Q: The target is a Rid family hydrolase from Alphaproteobacteria: MTSQLKAIVPAGMEGAGPAYGFAPGRVAGGFLFVAGQIGMDRNGNLGQTVQEQASMALNNLELVLKEAGCTLADVVVLNTFHVGDCTTVNEWFLPLKKDIFPAPYPAWTSMGITSLAIPGVLIEISAIAEMPNMRAG

The starting binder is a nanobody, numbered sequentially along its chain: EVQLVESGGGLVQTGGSLRLSCTASGSISSFDVMGWYRQVPGTQYELVAGIWSSGSIKYEDSVKGRFTISRDNAKNTLYLQMNSLKPEDTGMYYCAGIKNIFGFDSWGQGTQVTVSS

Modelled complex:
């Protein structure tokens, strides 16, 4: 009960813990830690392009944020993992990211990697958000 | 969206048997894992028995040798044969299908198993 109350589990992600041993989100120390999200829709379909997968991954990130009472503006750390050579990612990802995350912007780490856990997945995004009720005073 | 409906729960004496069934409204072959879960006191769900897409079968330690999971893909049905039941097996048992580590889950409403001494 107590540890479950700190786990953030959007509807449809209830199997993450018992089947795979992770939480979609964990609240600790006034922060929400969001496990990596990928470009998959509610029906389990992957986006057809890396740009579509990126947008879908950000939407899934927002599902976890909303479940915890957070918004994209509460994100203070953003990590993006791009399959393959990521030296051209900024041509499309920077405009997408700037549309979504307002100033003062999250601390962002971006890197190219060999692969992700599911065939066809091209991007994974994790984040840390500050809990808004810890800021309220 | 695949709907799952459990059946076969009930009241049984210690040492008895029950067979749980889980019927899906669509194909169960698309799930990475299908399994039976139960709520543990003060915690989340635990996997009691699961069949992975690889064909691997895993059991929670306390049920090994007593429970047998199986599936019939043609009938879109998952089974749990529960033998040599003990009072500690008492609980709400849920059927769930999980498409992948990042995908959305399908869960049944649960079926109650009560084992009396």
């Amino acid at each position: 009960m107590t540890s479950q109350l700190k786990a953030i589990v959007p509807a449809g992600m209830e199997g993450a813990g018992p089947a795979y041993g992770f939480a979609p989100g964990r609240v600790a120390g006034g922060f929400l830690f969001v496990a990596g999200q990928i470009g998959m829709d509610r029906n389990g379909n992957l986006g057809q392009t890396v740009q579509e997968q990126a947008s879908m991954a950000l939407n899934n990130l927002e599902l976890v944020l909303k479940e915890a009472g957070c918004t994209l503006a509460d994100v203070v750390v953003l990590n993006t993992f791009h399959v393959g050579d990521c030296t051209t990612v900024n041509e499309w990802f920077l405009p997408l990211k700037k549309d979504i995350f307002p100033a003062p912007y999250p601390a962002w780490t971006s890197m190219g990697i060999t692969s992700l856990a599911i065939p066809g997945v091209l991007i994974e995004i994790s984040a840390i958000a500050e809990m808004p009720n810890m800021r309220a005073g | 969206e695949v709907q799952l409906v459990e059946s076969g729960g009930g009241l049984v004496q210690t040492g008895g048997s029950l067979r749980l069934s889980c019927t899906a409204s669509g194909s169960i072959s698309s799930f990475d894992v299908m399994g039976w879960y139960r709520q543990v006191p003060g915690t989340q769900y635990e996997l009691v028995a699961g069949i992975w897409s690889s064909g691997s079968i895993k059991y929670e330690d306390s049920v090994k040798g007593r429970f047998t999971i199986s599936r019939d893909n043609a009938k879109n049905t998952l089974y749990l044969q529960m033998n040599s039941l003990k009072p500690e097996d008492t609980g709400m048992y849920y059927c769930a299908g999980i498409k992948n580590i990042f995908g959305f889950d399908s869960w049944g409403q649960g079926t109650q198993v009560t084992v009396s001494s």

All structures and outcomes here are predicted, not measured.

The first mutant combines V33A and D105Y. In CDR1, Val33 grazes the target's Ala19 and Tyr20. In CDR3, Asp105 lies against the target's Gly12 and Met13 and hydrogen-bonds to the backbone at Gly12, Glu14 and Gly15. What happens?

A: Computed binding goes down sharply, and no reliable pose emerges. Tyrosine may fit that backbone loop poorly, but either substitution could be responsible.

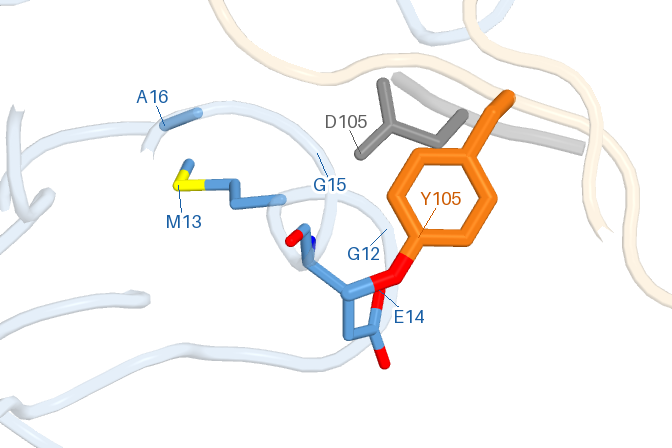
D105Y near the target's Gly12 to Ala16, with the old side chain gray, the new one orange and target residues blue. The close-ups each come from a single predicted structure, whose polar contacts are dashed; only those that persist from model to model count as bonds in the text.

Q: What about F104T with D105L? Beside Asp105, the binder's Phe104 rests on the target's Asp41 and Arg42.

A: The pair is predicted to be severely damaging, with an uncertain placement. Threonine offers less surface than a ring and leucine has no side-chain hydrogen bonds, so both could contribute.

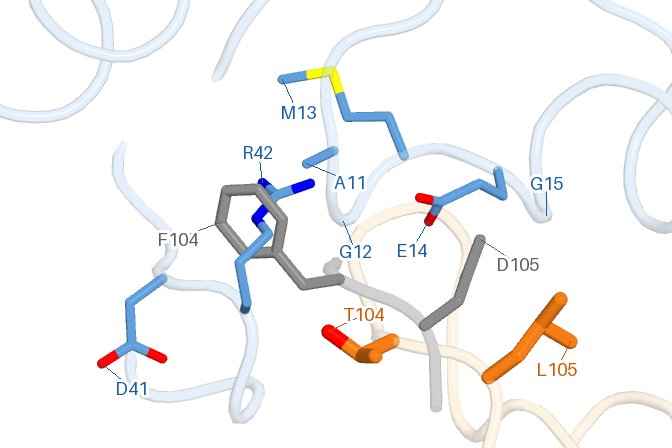
F104T and D105L with the target's Ala11 to Gly15, Asp41 and Arg42.

Q: And F102E with F104E? Phe102, also in CDR3, touches the target's Ile38, Ile118 and Glu124.

A: Computed binding falls steeply, with no dependable pose. The two new carboxylates would sit near the target's Glu124 and Asp41, so repulsion and lost hydrophobic contact are plausible causes.

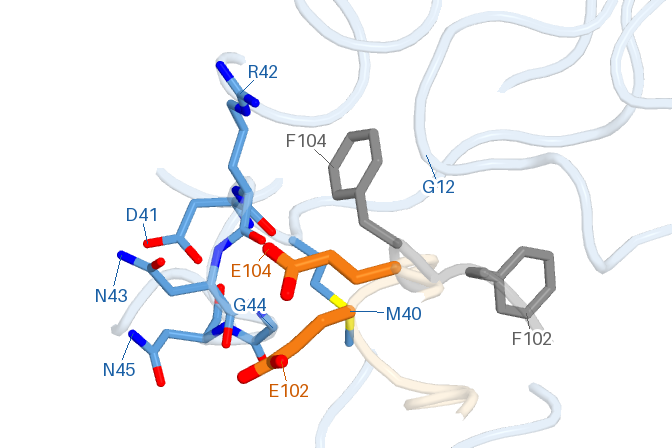
F102E and F104E laid onto the earlier pose, with the target's Gly12 and Met40 to Asn45.

Q: Next are I98Y and F102K. CDR3's Ile98 sits against Gly15 and Tyr20 in a target helix, and Phe102 against the two isoleucines and Glu124.

A: This is predicted to be very damaging, and the binder finds no convincing position. Tyrosine may crowd the helix, or lysine may be costly to bury beside isoleucines.

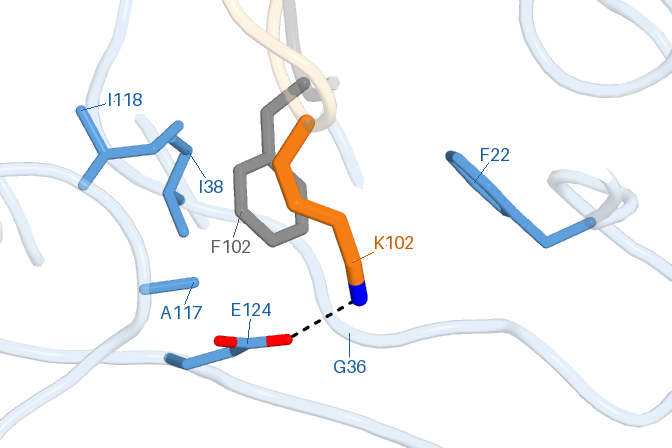
F102K near the target's Phe22, Ile38, Ile118 and Glu124.

Q: What does D105W do alone? Asp105 bonds to the target's backbone, but also sits near the like charge of its Glu14.

A: Computed binding goes down, and the pose is unresolved. Aspartate's small size and hydrogen bonds probably outweigh that repulsion, which would also fit the tyrosine and leucine mutants.

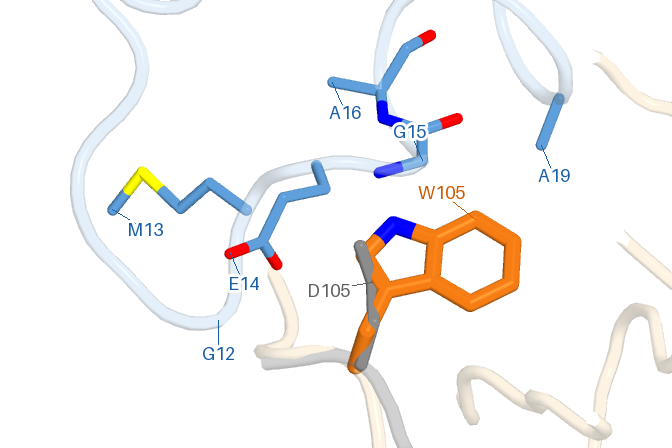
D105W beside the target's Gly12 to Ala16 and Ala19.

Q: How do D32E and V33L fare in CDR1? Asp32 hydrogen-bonds to the target's Tyr20, which Val33 just brushes.

A: Together they are predicted to be damaging, and no trustworthy pose results. Both side chains grow, perhaps crowding Tyr20, though their effects cannot be separated.

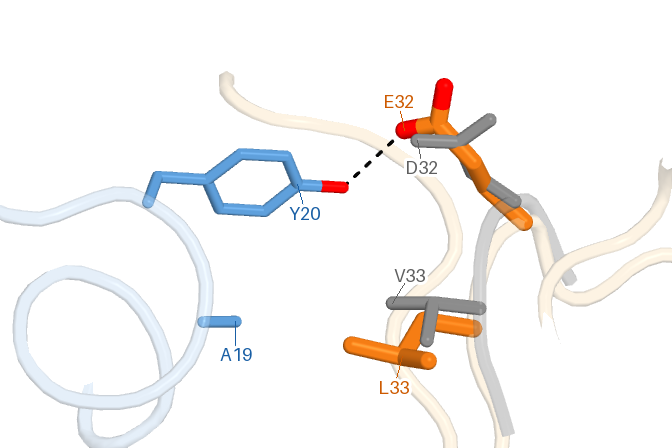
D32E and V33L beside the target's Ala19 and Tyr20.

Q: What about F102V, replacing the ring that meets the target's Ile38, Ile118 and Glu124?

A: It is predicted to be tolerated, and the starting design remains the parent. Valine keeps only Ile38. Elsewhere, the binder's Glu1, Tyr45 and Phe104 gain contacts with the target's Asn43, Glu14 and Asn60, respectively, which may compensate. The ring appears dispensable.

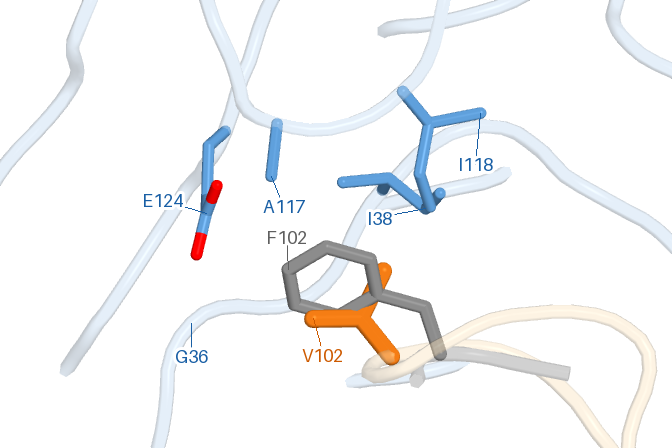
F102V near the target's Ile38, Ile118 and Glu124.

Q: And N100Q? This CDR3 asparagine lies against the target's Met40 and Ile118.

A: Computed binding goes up, and this mutant becomes the parent. Glutamine touches the same residues, so its own contacts do not explain the gain. The extra methylene may let the binder settle differently: Val33 moves against the target's Tyr20, Tyr45 meets Glu14, and Phe102 trades Ile118 for Phe22.

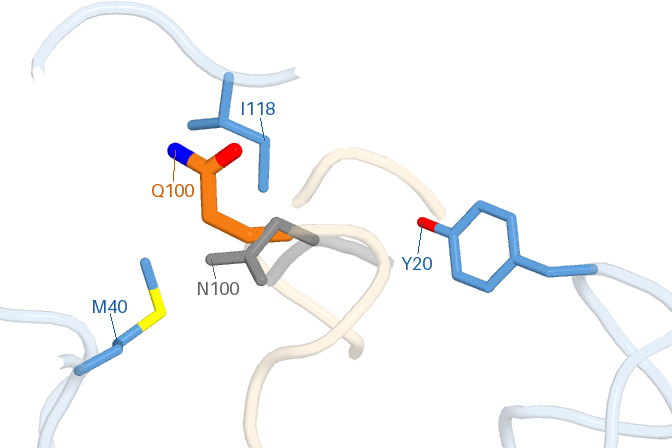
N100Q with the target's Tyr20, Met40 and Ile118.

Q: What follows from G103W? This CDR3 glycine makes only glancing contact with the target's Gly12 and Met40.

A: The substitution is predicted to be damaging, leaving the pose in doubt. There may be no room for an indole, or the loop may need glycine's flexibility.

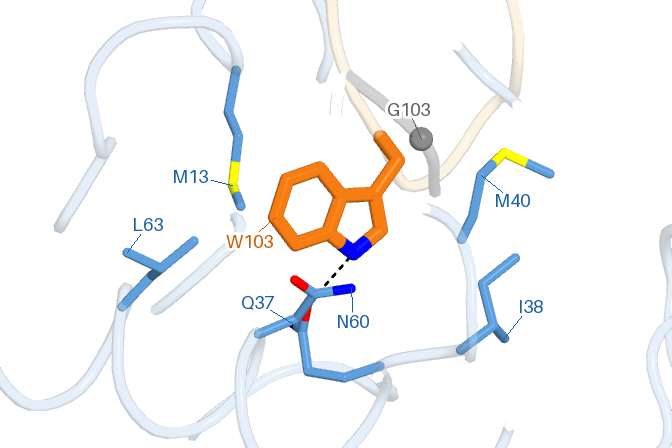
G103W among the target's Met13, Gln37, Ile38, Met40, Asn60 and Leu63.

Q: Now I98T with F104N. Ile98 meets the target's Gly15 and Tyr20, while in this parent Phe104 touches Gly12, Met13, Asp41, Arg42, Asn60 and Leu63.

A: Computed binding goes down a long way, with no credible pose. Both substitutions exchange hydrophobic bulk for a smaller polar group, probably weakening the packing, but their shares are unknown.

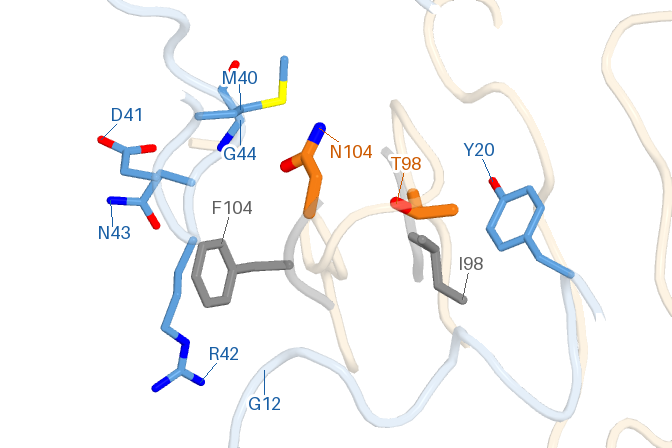
I98T and F104N with the target's Gly12, Tyr20 and Met40 to Gly44.

Q: What about K99W? CDR3's Lys99 hydrogen-bonds to the backbone of the target's Asn43.

A: It is predicted to be strongly advantageous and is carried forward. Tryptophan gives up that bond and lies against the target's Asn43 and Gly44, while the binder's Phe102 gains contact with Glu124. Glycine leaves the loop's backbone exposed, which probably suits a flat ring better than a flexible, charged chain.

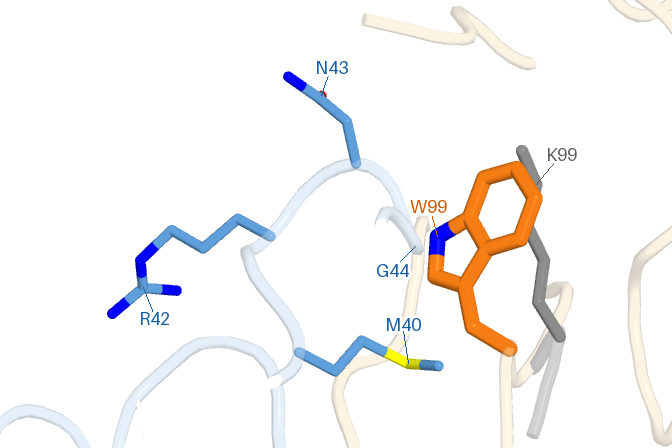
K99W with the target's Met40, Arg42, Asn43 and Gly44.

Q: How about D32E with F104W? Asp32 bonds to the target's Tyr20, and Phe104 sits among Gly12, Met13, Met40 to Arg42, Asn60 and Leu63.

A: Computed binding goes up, and both join the parent. Trp104 retains most of the packing and adds hydrogen bonds to the target's Asn60 and Met40 backbone. Glu32 loses its bond and only skims Tyr20. The binder's framework residues Tyr37 and Leu47 also reach the target's Gly15 and Ala19, respectively. A large ring that can hydrogen-bond is the likelier source of the gain, though neither substitution is tested alone.

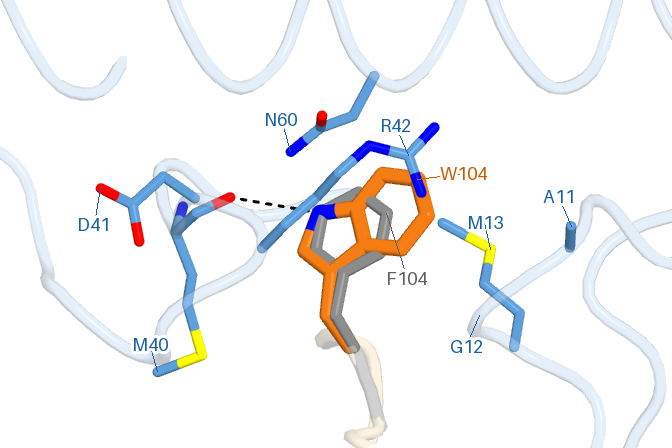
F104W among the target's Ala11 to Met13, Met40 to Arg42 and Asn60.

Q: And F102H? Phe102 now contacts the target's Phe22, Ile38 and Glu124.

A: Computed binding holds about level, so the parent is unchanged. Histidine keeps Phe22, loses the other two and hydrogen-bonds to the backbone of the target's Gly36. The bond may offset the lost packing.

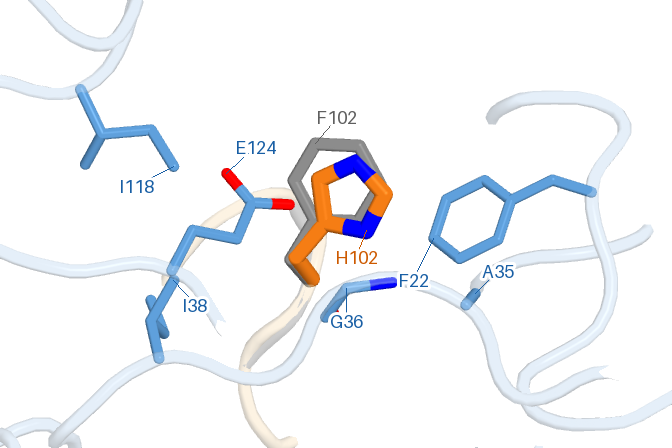
F102H near the target's Phe22, Gly36, Ile38 and Glu124.

Q: What if V33S accompanies F102H? Val33 rests on the target's Tyr20, and Phe102 has the same partners as before.

A: The combination is predicted to be advantageous and becomes the parent. Ser33 hydrogen-bonds to the target's Tyr20, as does Trp52 in CDR2, and His102 touches Phe22 and bonds to Gly36. The recent framework contacts with Gly15 and Ala19 disappear, as does one between the binder's Ile101 and the target's Ile118. Since F102H alone is neutral, serine probably brings the gain, its small hydroxyl suiting Tyr20, though it may depend on histidine.

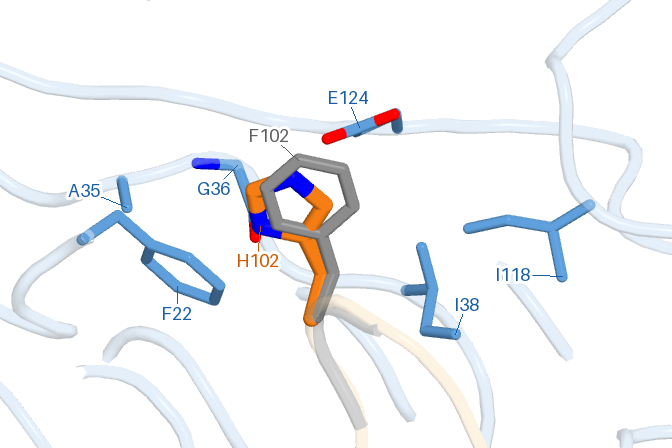
F102H in the double mutant, near the target's Phe22, Gly36 and Ile38.

Q: What does W99N do? Trp99 covers the target's Asn43 and Gly44.

A: Computed binding goes down, so tryptophan stays. Asparagine touches the target's Gly44 and hydrogen-bonds to the Arg42 backbone. As with lysine, a backbone bond seems to be worth less here than a broad ring.

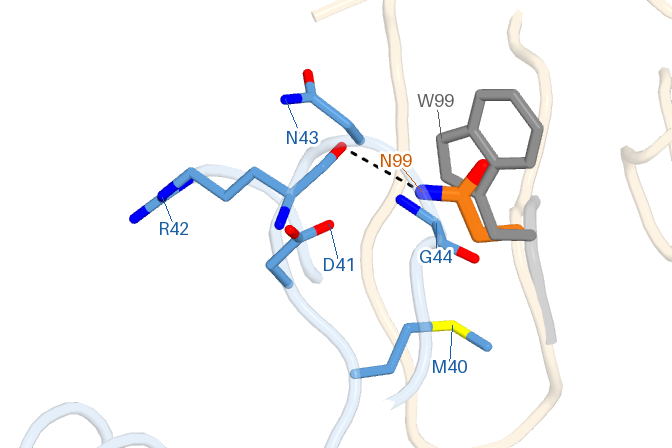
W99N beside the target's Met40 to Gly44.

Q: Which design comes out best overall?

A: The one carrying D32E, V33S, K99W, N100Q, F102H and F104W. Its computed binding is far above the start's, and its interface is confidently predicted.

Its sequence is: EVQLVESGGGLVQTGGSLRLSCTASGSISSFESMGWYRQVPGTQYELVAGIWSSGSIKYEDSVKGRFTISRDNAKNTLYLQMNSLKPEDTGMYYCAGIWQIHGWDSWGQGTQVTVSS

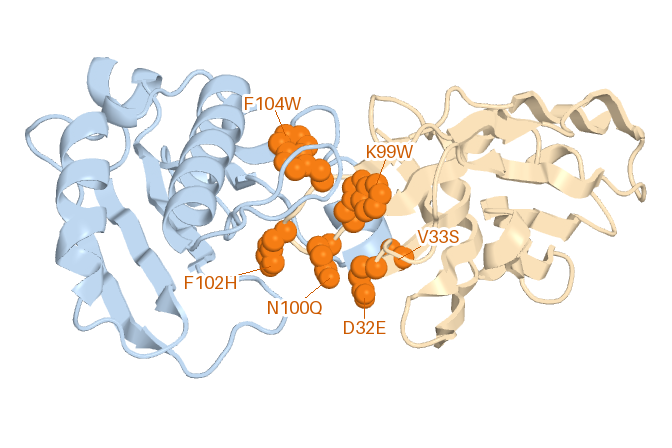
The final complex, with the target pale blue, the binder pale orange and side chains that differ from the start as orange spheres.

Q: What does this target want from a binder?

A: The predictions favor an interface carried mainly by CDR3. They prefer tryptophan at binder position 99, over the target's Asn43 and Gly44, and at 104, where it can both pack and hydrogen-bond near Met40 and Asn60. Glutamine suits position 100, beside the target's Met40 and Ile118, and aspartate suits 105, along the backbone from Gly12 to Gly15. Around the target's Tyr20, they favor hydrogen bonds from Ser33 and Trp52, with Ile98 and Ile101 supplying hydrophobic contact. Position 102 accepts phenylalanine, valine or histidine.

They disfavor tryptophan at 103 or 105 and a return to lysine or asparagine at 99. Charges at 102, smaller polar residues at 104, leucine at 33 and replacements for Ile98 also look best avoided, though that evidence comes only from double mutants.